A glutamate on a helix of the bacterial ribonuclease VapC sat within reach of both CDR1 and CDR2 of the starting nanobody, with small nonpolar residues close by.

Target sequence: MSFVLDTDHCVAVLRGRLDVNRFVEPGAMLYITAITVSELIYGAHKSDRPEVHMAAIDELLAAVVVLPFDTSAARQTGQLKDGLRRAGLLPGEADLQIAGIVLSYGHTLVTHNRRHFERVPGLELVDWL

Starting nanobody: QVQLVESGGGSVQPGGSLRLSCVVSGYTRFILFRGWFRQVPGKGLEWVSGITGYTGNTYYADSVKGRFTISQDNAKNTVYLQMNSLKPEDTAMYYCAATNPISIDSSEFAYWGKGTQVTVSS

All structures and outcomes here were a computational model's predictions, and none was measured at the bench. Residues are numbered sequentially along each chain, without an antibody numbering scheme. Every substitution was made in the binder, and each design was compared with the parent, the best design up to that point.

## Design 1: L32I/G53N

Both binder positions faced that glutamate, target E59. L32 in CDR1 rested against it, and G53 in CDR2 hydrogen-bonded to it through the backbone. Predicted binding was reduced. The model could not place the variant with confidence, leaving no new contacts to inspect. Branching closer to the backbone may have made isoleucine a poorer fit than leucine, though the asparagine could also have contributed.

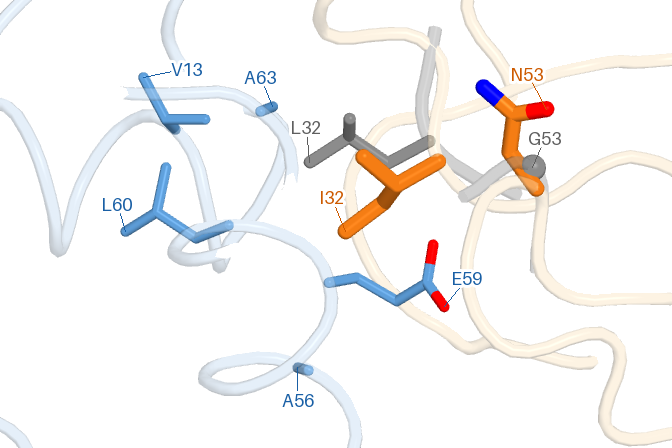
L32I/G53N near target E59, L60 and A63, with old side chains in gray, new ones in orange and target residues in blue. In every panel, a dashed line is a polar contact in that particular model; the discussion ignores those that don't recur across predictions.

## Design 2: Y27E/F30I/Y54W/T55N

In CDR1, binder Y27 lay against target G27, and F30 sat among target V20, L30 and A63. In CDR2, Y54 covered target E59, A62 and A63, while its backbone and T55 hydrogen-bonded to E59. The set was predicted to be strongly deleterious. No reliable pose emerged. Removing the ring from a nonpolar patch and replacing the threonine hydroxyl were plausible costs, but no substitution could be blamed individually.

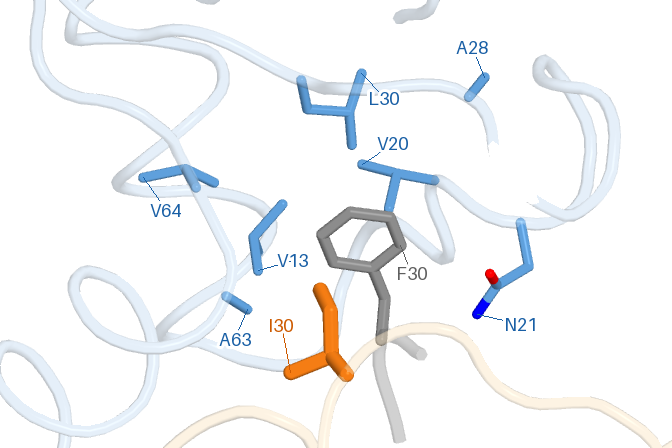
F30I beside target V20, L30 and A63.

## Design 3: Y27H/R29E/L32Y/Y54R

Binder Y27 touched target G27, and R29 lay along target M29 with a hydrogen bond to the backbone of A63. Binder L32 and Y54 both leaned on target E59, with Y54 extending to A62 and A63. These substitutions were expected to hurt badly, and the binder's placement became uncertain. Glutamate cannot donate a hydrogen bond to a backbone carbonyl as arginine can, which offered one possible explanation.

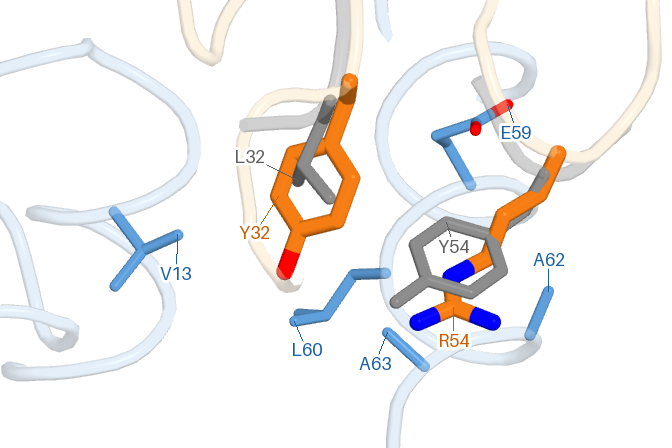
Y54R and L32Y near target E59, L60, A62 and A63.

## Design 4: R29A/T55R

Binder R29 had bridged target M29 and the backbone of A63, and binder T55 had hydrogen-bonded to target E59 through both backbone and side chain. Predicted binding was greatly reduced, and no dependable complex was modelled. Alanine lacked the reach of R29. Arginine at 55 complemented the glutamate's charge in principle, but a long, flexible chain may have been a poor replacement for a short, well-placed hydroxyl.

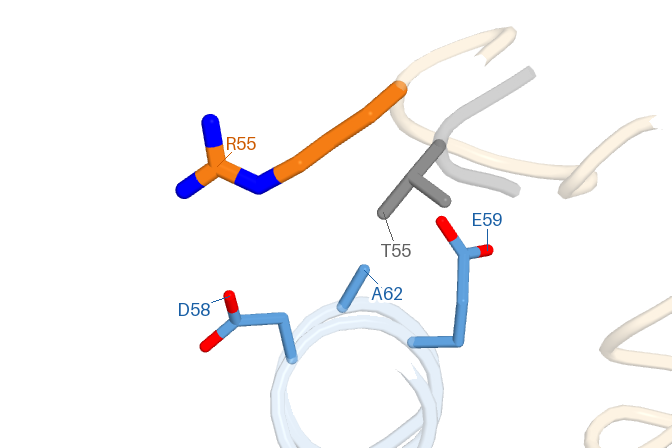
T55R beside target D58, E59 and A62.

## Design 5: P101L/Y111F

In CDR3, binder P101 nestled against target R15 and G16, and Y111 hydrogen-bonded to target D19. The pair was predicted to be deleterious. With no trustworthy pose, the reasons rested on chemistry alone: leucine would loosen a backbone that proline had restrained, and phenylalanine has no hydroxyl to offer an aspartate.

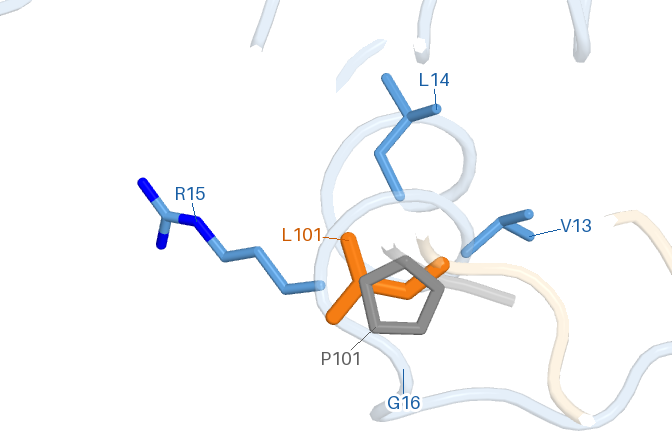
P101L next to target V13, L14, R15 and G16.

## Design 6: F30D/G53L

Binder F30 occupied the nonpolar patch of target V20, L30 and A63, while the backbone of binder G53 bonded to target E59. A large reduction in predicted binding followed, and the model settled on no convincing arrangement. Burying a carboxylate among hydrocarbon side chains is costly, so F30D was the natural suspect, although G53L was not tested separately.

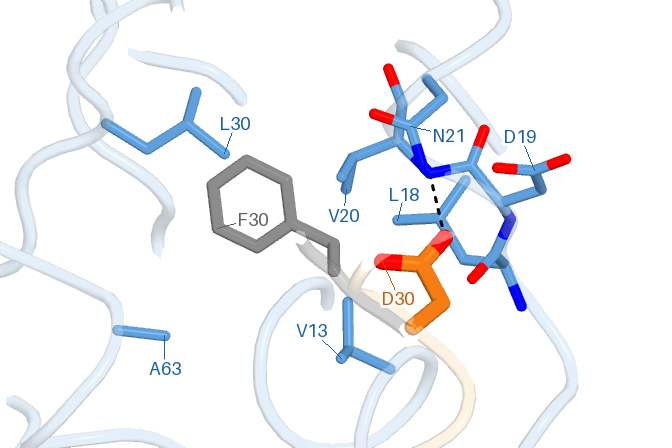
F30D among target V20, N21, L30 and A63.

## Design 7: R29W/I31F/Y54S/Y111L

Binder R29 contacted target M29 and A63, I31 only grazed target N21, Y54 spanned target E59, A62 and A63, and Y111 bonded to target D19. The combination was expected to hurt severely. Its pose was too uncertain to interpret. Serine would cover far less of the helix than tyrosine, and leucine could not hydrogen-bond to the aspartate, so several losses may have added up.

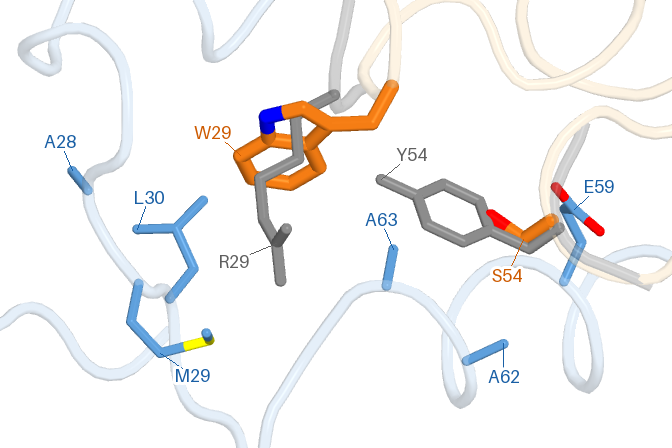
R29W and Y54S near target M29, E59, A62 and A63, with the variant laid onto the parent's pose.

## Design 8: F30Y/T99S

Binder F30 packed against target V20, L30 and A63, whereas T99 in CDR3 had no consistent contact with the target. Predicted binding was greatly improved, and this design became the parent.

Binder Y30 kept the phenylalanine's contacts, reached target V24 and hydrogen-bonded to the backbone of target L30. Its own backbone bonded to target N21. Elsewhere, binder Y27 gained a hydrogen bond to the backbone of target A28, and binder T55 met target D58. Tyrosine probably suited the site because its ring covered the nonpolar surface while its hydroxyl found exposed backbone. Binder S99 still made no steady contact, but an indirect effect on CDR3 could not be excluded.

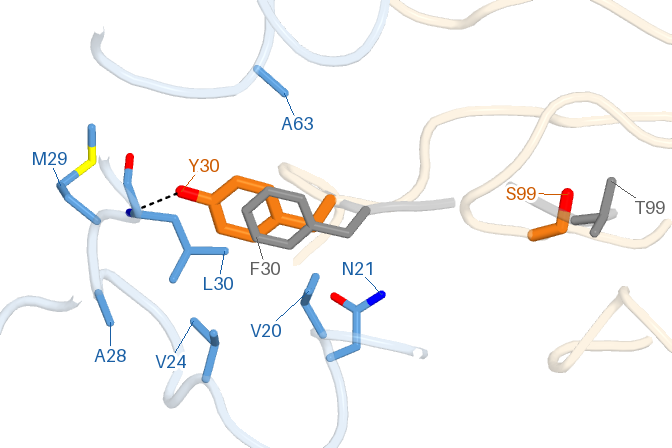
F30Y/T99S, with target V20, N21, V24, L30 and A63.

## Design 9: I31Y/T55N

Binder I31 had only brushed target N21, while T55 touched target D58 and hydrogen-bonded to E59. The two substitutions were predicted to be highly deleterious, and the model lost confidence in the pose. Asparagine can donate hydrogen bonds, but perhaps not from where the threonine hydroxyl sat. A bulky ring at 31 might also have disturbed CDR1.

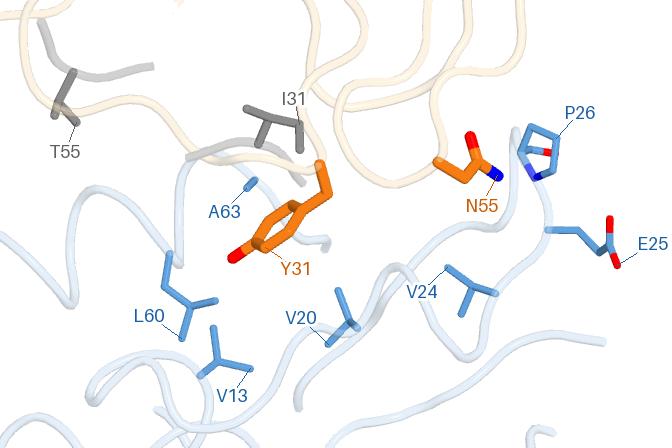
I31Y/T55N, with target V20, V24, P26, L60 and A63.

## Design 10: Y30L/Y54D/E108P/Y111F

Binder Y30 filled the patch around target V20 and L30, and Y54 lay over target E59, A62 and A63. In CDR3, E108 skimmed target R15, and Y111 touched and bonded to target D19. Predicted binding was sharply reduced, with no credible placement. All three tyrosines were gone, and the new aspartate would sit near the like-charged E59. Any of these changes could have mattered, as could a proline in the loop.

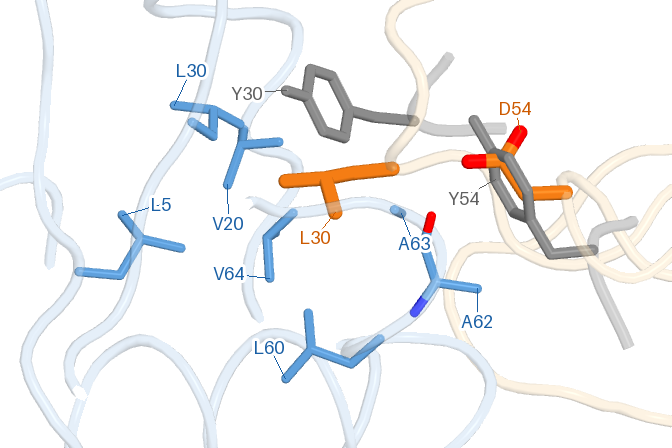
Y30L and Y54D near target V20, L30, A62 and A63.

## Design 11: Y30I/N100E

Binder Y30 combined nonpolar packing with hydrogen bonds to target N21 and L30. Binder N100 touched target V13 and bonded to the backbone of V20. The change was expected to hurt a great deal, and it yielded no well-defined complex. Like leucine, isoleucine lacked both the ring and the hydroxyl, suggesting that hydrophobicity alone was insufficient at 30. Glutamate at 100 may also have been repelled by target D19.

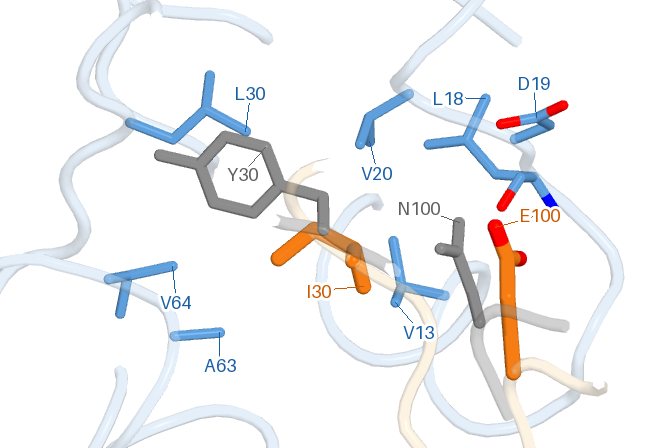
Y30I/N100E beside target V13, D19, V20 and L30.

## Design 12: N57Y/A110Q

Both binder residues were peripheral, with N57 in CDR2 just reaching target A55 and A110 in CDR3 just reaching target D19. The predicted effect was strongly deleterious.

Binder Y57 packed against target A55, and Q110 made only glancing contact with target G16 and D19. Binder Y30 lost its bond to target N21 and its contact with V24 but gained a bond to the backbone of A28, while binder P101 picked up target L14. This mixed exchange did not explain so large a drop.

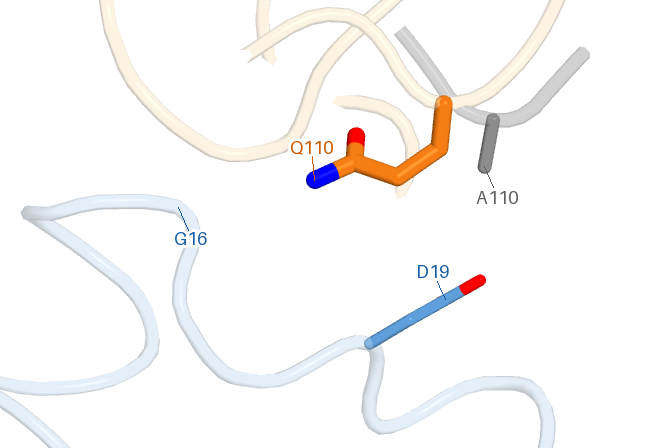
A110Q near target G16 and D19.

## Design 13: Y54W/N100V

Binder Y54 rested on target E59, A62 and A63, with a backbone bond to E59. Binder N100 contacted target V13 and the backbone of V20. The pair was predicted to be beneficial and was carried forward.

Binder W54 kept the same partners, and its larger ring may have covered the two alanines more fully. Binder V100 gave up the asparagine's contacts and leaned on target D19. Binder Y30 slipped off target V24, and binder I102 off target A55. The contacts thus gave no clear account of the gain. Y54W had also appeared in design 2, which suggested that its companions caused the loss there.

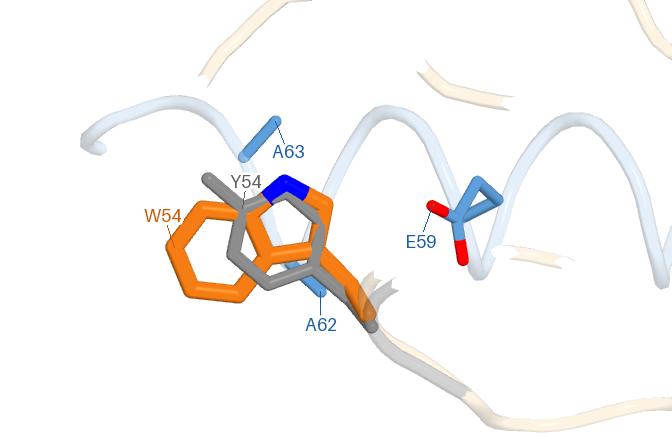
Y54W over target E59, A62 and A63.

## Design 14: L32F/G53R/S103T/E108Q

Binder L32 touched target E59 and L60, and G53 bonded to E59 through its backbone. In CDR3, S103 had no stable partner, and E108 lay at the fringe of target R15. Predicted binding was improved, making this the new parent.

Binder F32 extended its packing to target A63, R53 kept the backbone bond, and Q108 hydrogen-bonded to the backbone of target R15. T103 stayed out of steady contact. Binder R29 also gained packing on target A63, Y30 a bond to the backbone of target A28, and T52 a bond to target E59.

The phenyl ring plausibly filled more space against the helix, and glutamine offered a donor that glutamate lacked. Arginine may have suited the acidic surroundings, though no salt bridge was seen. Glycine was evidently not required at 53, but the credit could not be divided among the substitutions.

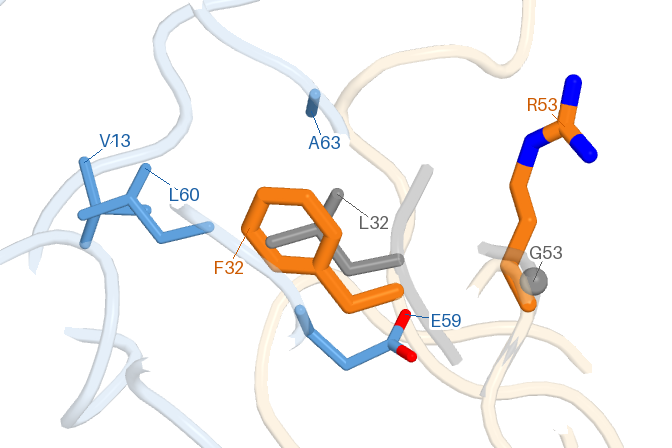
L32F and G53R near target E59, L60 and A63.

## Design 15: F32I/W54R/G56Y/I102V

Binder F32 spanned target E59, L60 and A63, and W54 covered target E59, A62 and A63. Binder G56 grazed target E59, and I102 sat on target A55 and A56. Together the substitutions were expected to hurt substantially.

Binder I32 retained only target E59, V102 retained only A56, and Y56 found no lasting partner. R54 kept the tryptophan's partners. Binder T55 traded packing on target D58 for packing on E59, while Y27 and T52 lost their bonds to target A28 and E59, respectively. Thinner packing along the helix was a likely cause, consistent with the earlier isoleucine at 32.

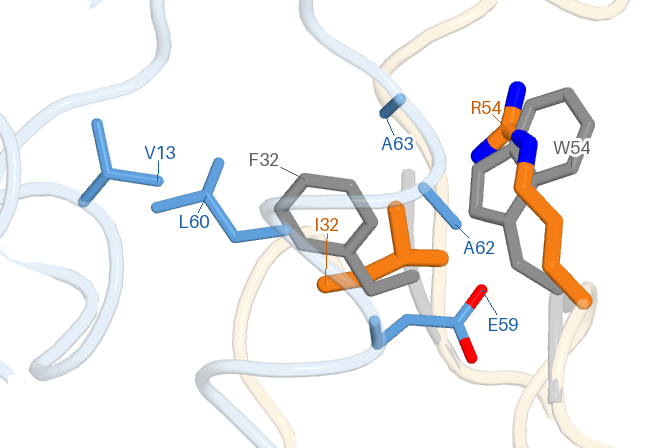
W54R and F32I near target E59, L60, A62 and A63.

## Design 16: Y27A/T52S

Binder Y27 lay on target P26 and G27 and bonded to the backbone of A28. Binder T52 both touched and hydrogen-bonded to target E59. Predicted binding was reduced.

Binder A27 came only faintly into contact with target N21 and P26. S52 still touched target E59 but lost the bond despite keeping a hydroxyl, perhaps because serine rotates more freely. Binder I102 also left target A56. New packing and hydrogen bonds between binder T28 and target N21 apparently did not compensate.

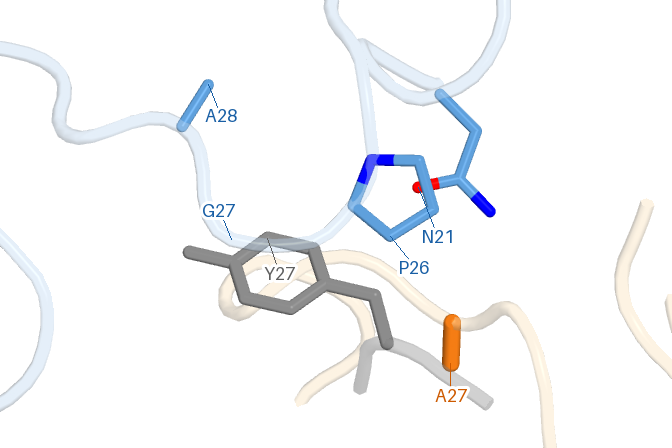
Y27A beside target N21, P26, G27 and A28.

## The resulting binder

Design 14 was the best overall, carrying F30Y/L32F/G53R/Y54W/T99S/N100V/S103T/E108Q. Its predicted binding was greatly improved over the start, and its interface was modelled with confidence.

Final nanobody: QVQLVESGGGSVQPGGSLRLSCVVSGYTRYIFFRGWFRQVPGKGLEWVSGITRWTGNTYYADSVKGRFTISQDNAKNTVYLQMNSLKPEDTAMYYCAASVPITIDSSQFAYWGKGTQVTVSS

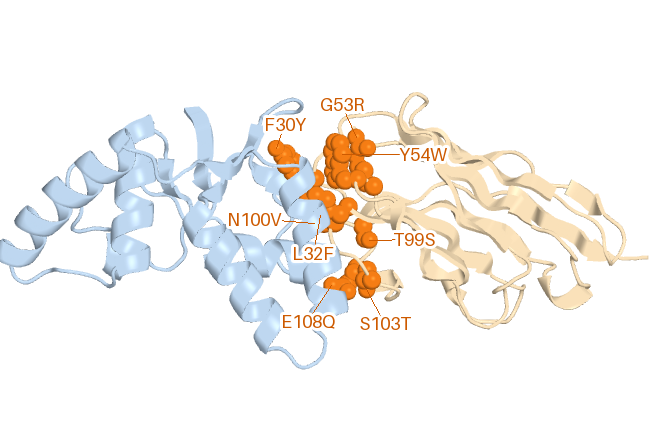
The whole final complex, with the target in pale blue, the binder in pale orange and side chains that differ from the start as orange spheres.

## What the target wanted

The predictions favored aromatic side chains over the target's nonpolar surfaces: tyrosine at binder 30 against V20, L30 and A63, phenylalanine at 32 against L60 and A63, tryptophan at 54 over A62 and A63, and tyrosine at 27 along P26 and G27. They favored surrounding target E59 with hydrogen bonds from the threonines at binder 52 and 55 and the backbone at 53 and 54. Binder R29, Q108 and Y111 added bonds to target A63, R15 and D19, respectively, while binder P101 and I102 packed on target G16 and on A55 and A56.

Designs were predicted to fare worse when they replaced those rings with aliphatic or charged side chains, placed carboxylates at binder 30, 54 or 100, or gave up R29, T55 or Y111. Because the substitutions always came in groups, these preferences held more firmly as a pattern than for any single position.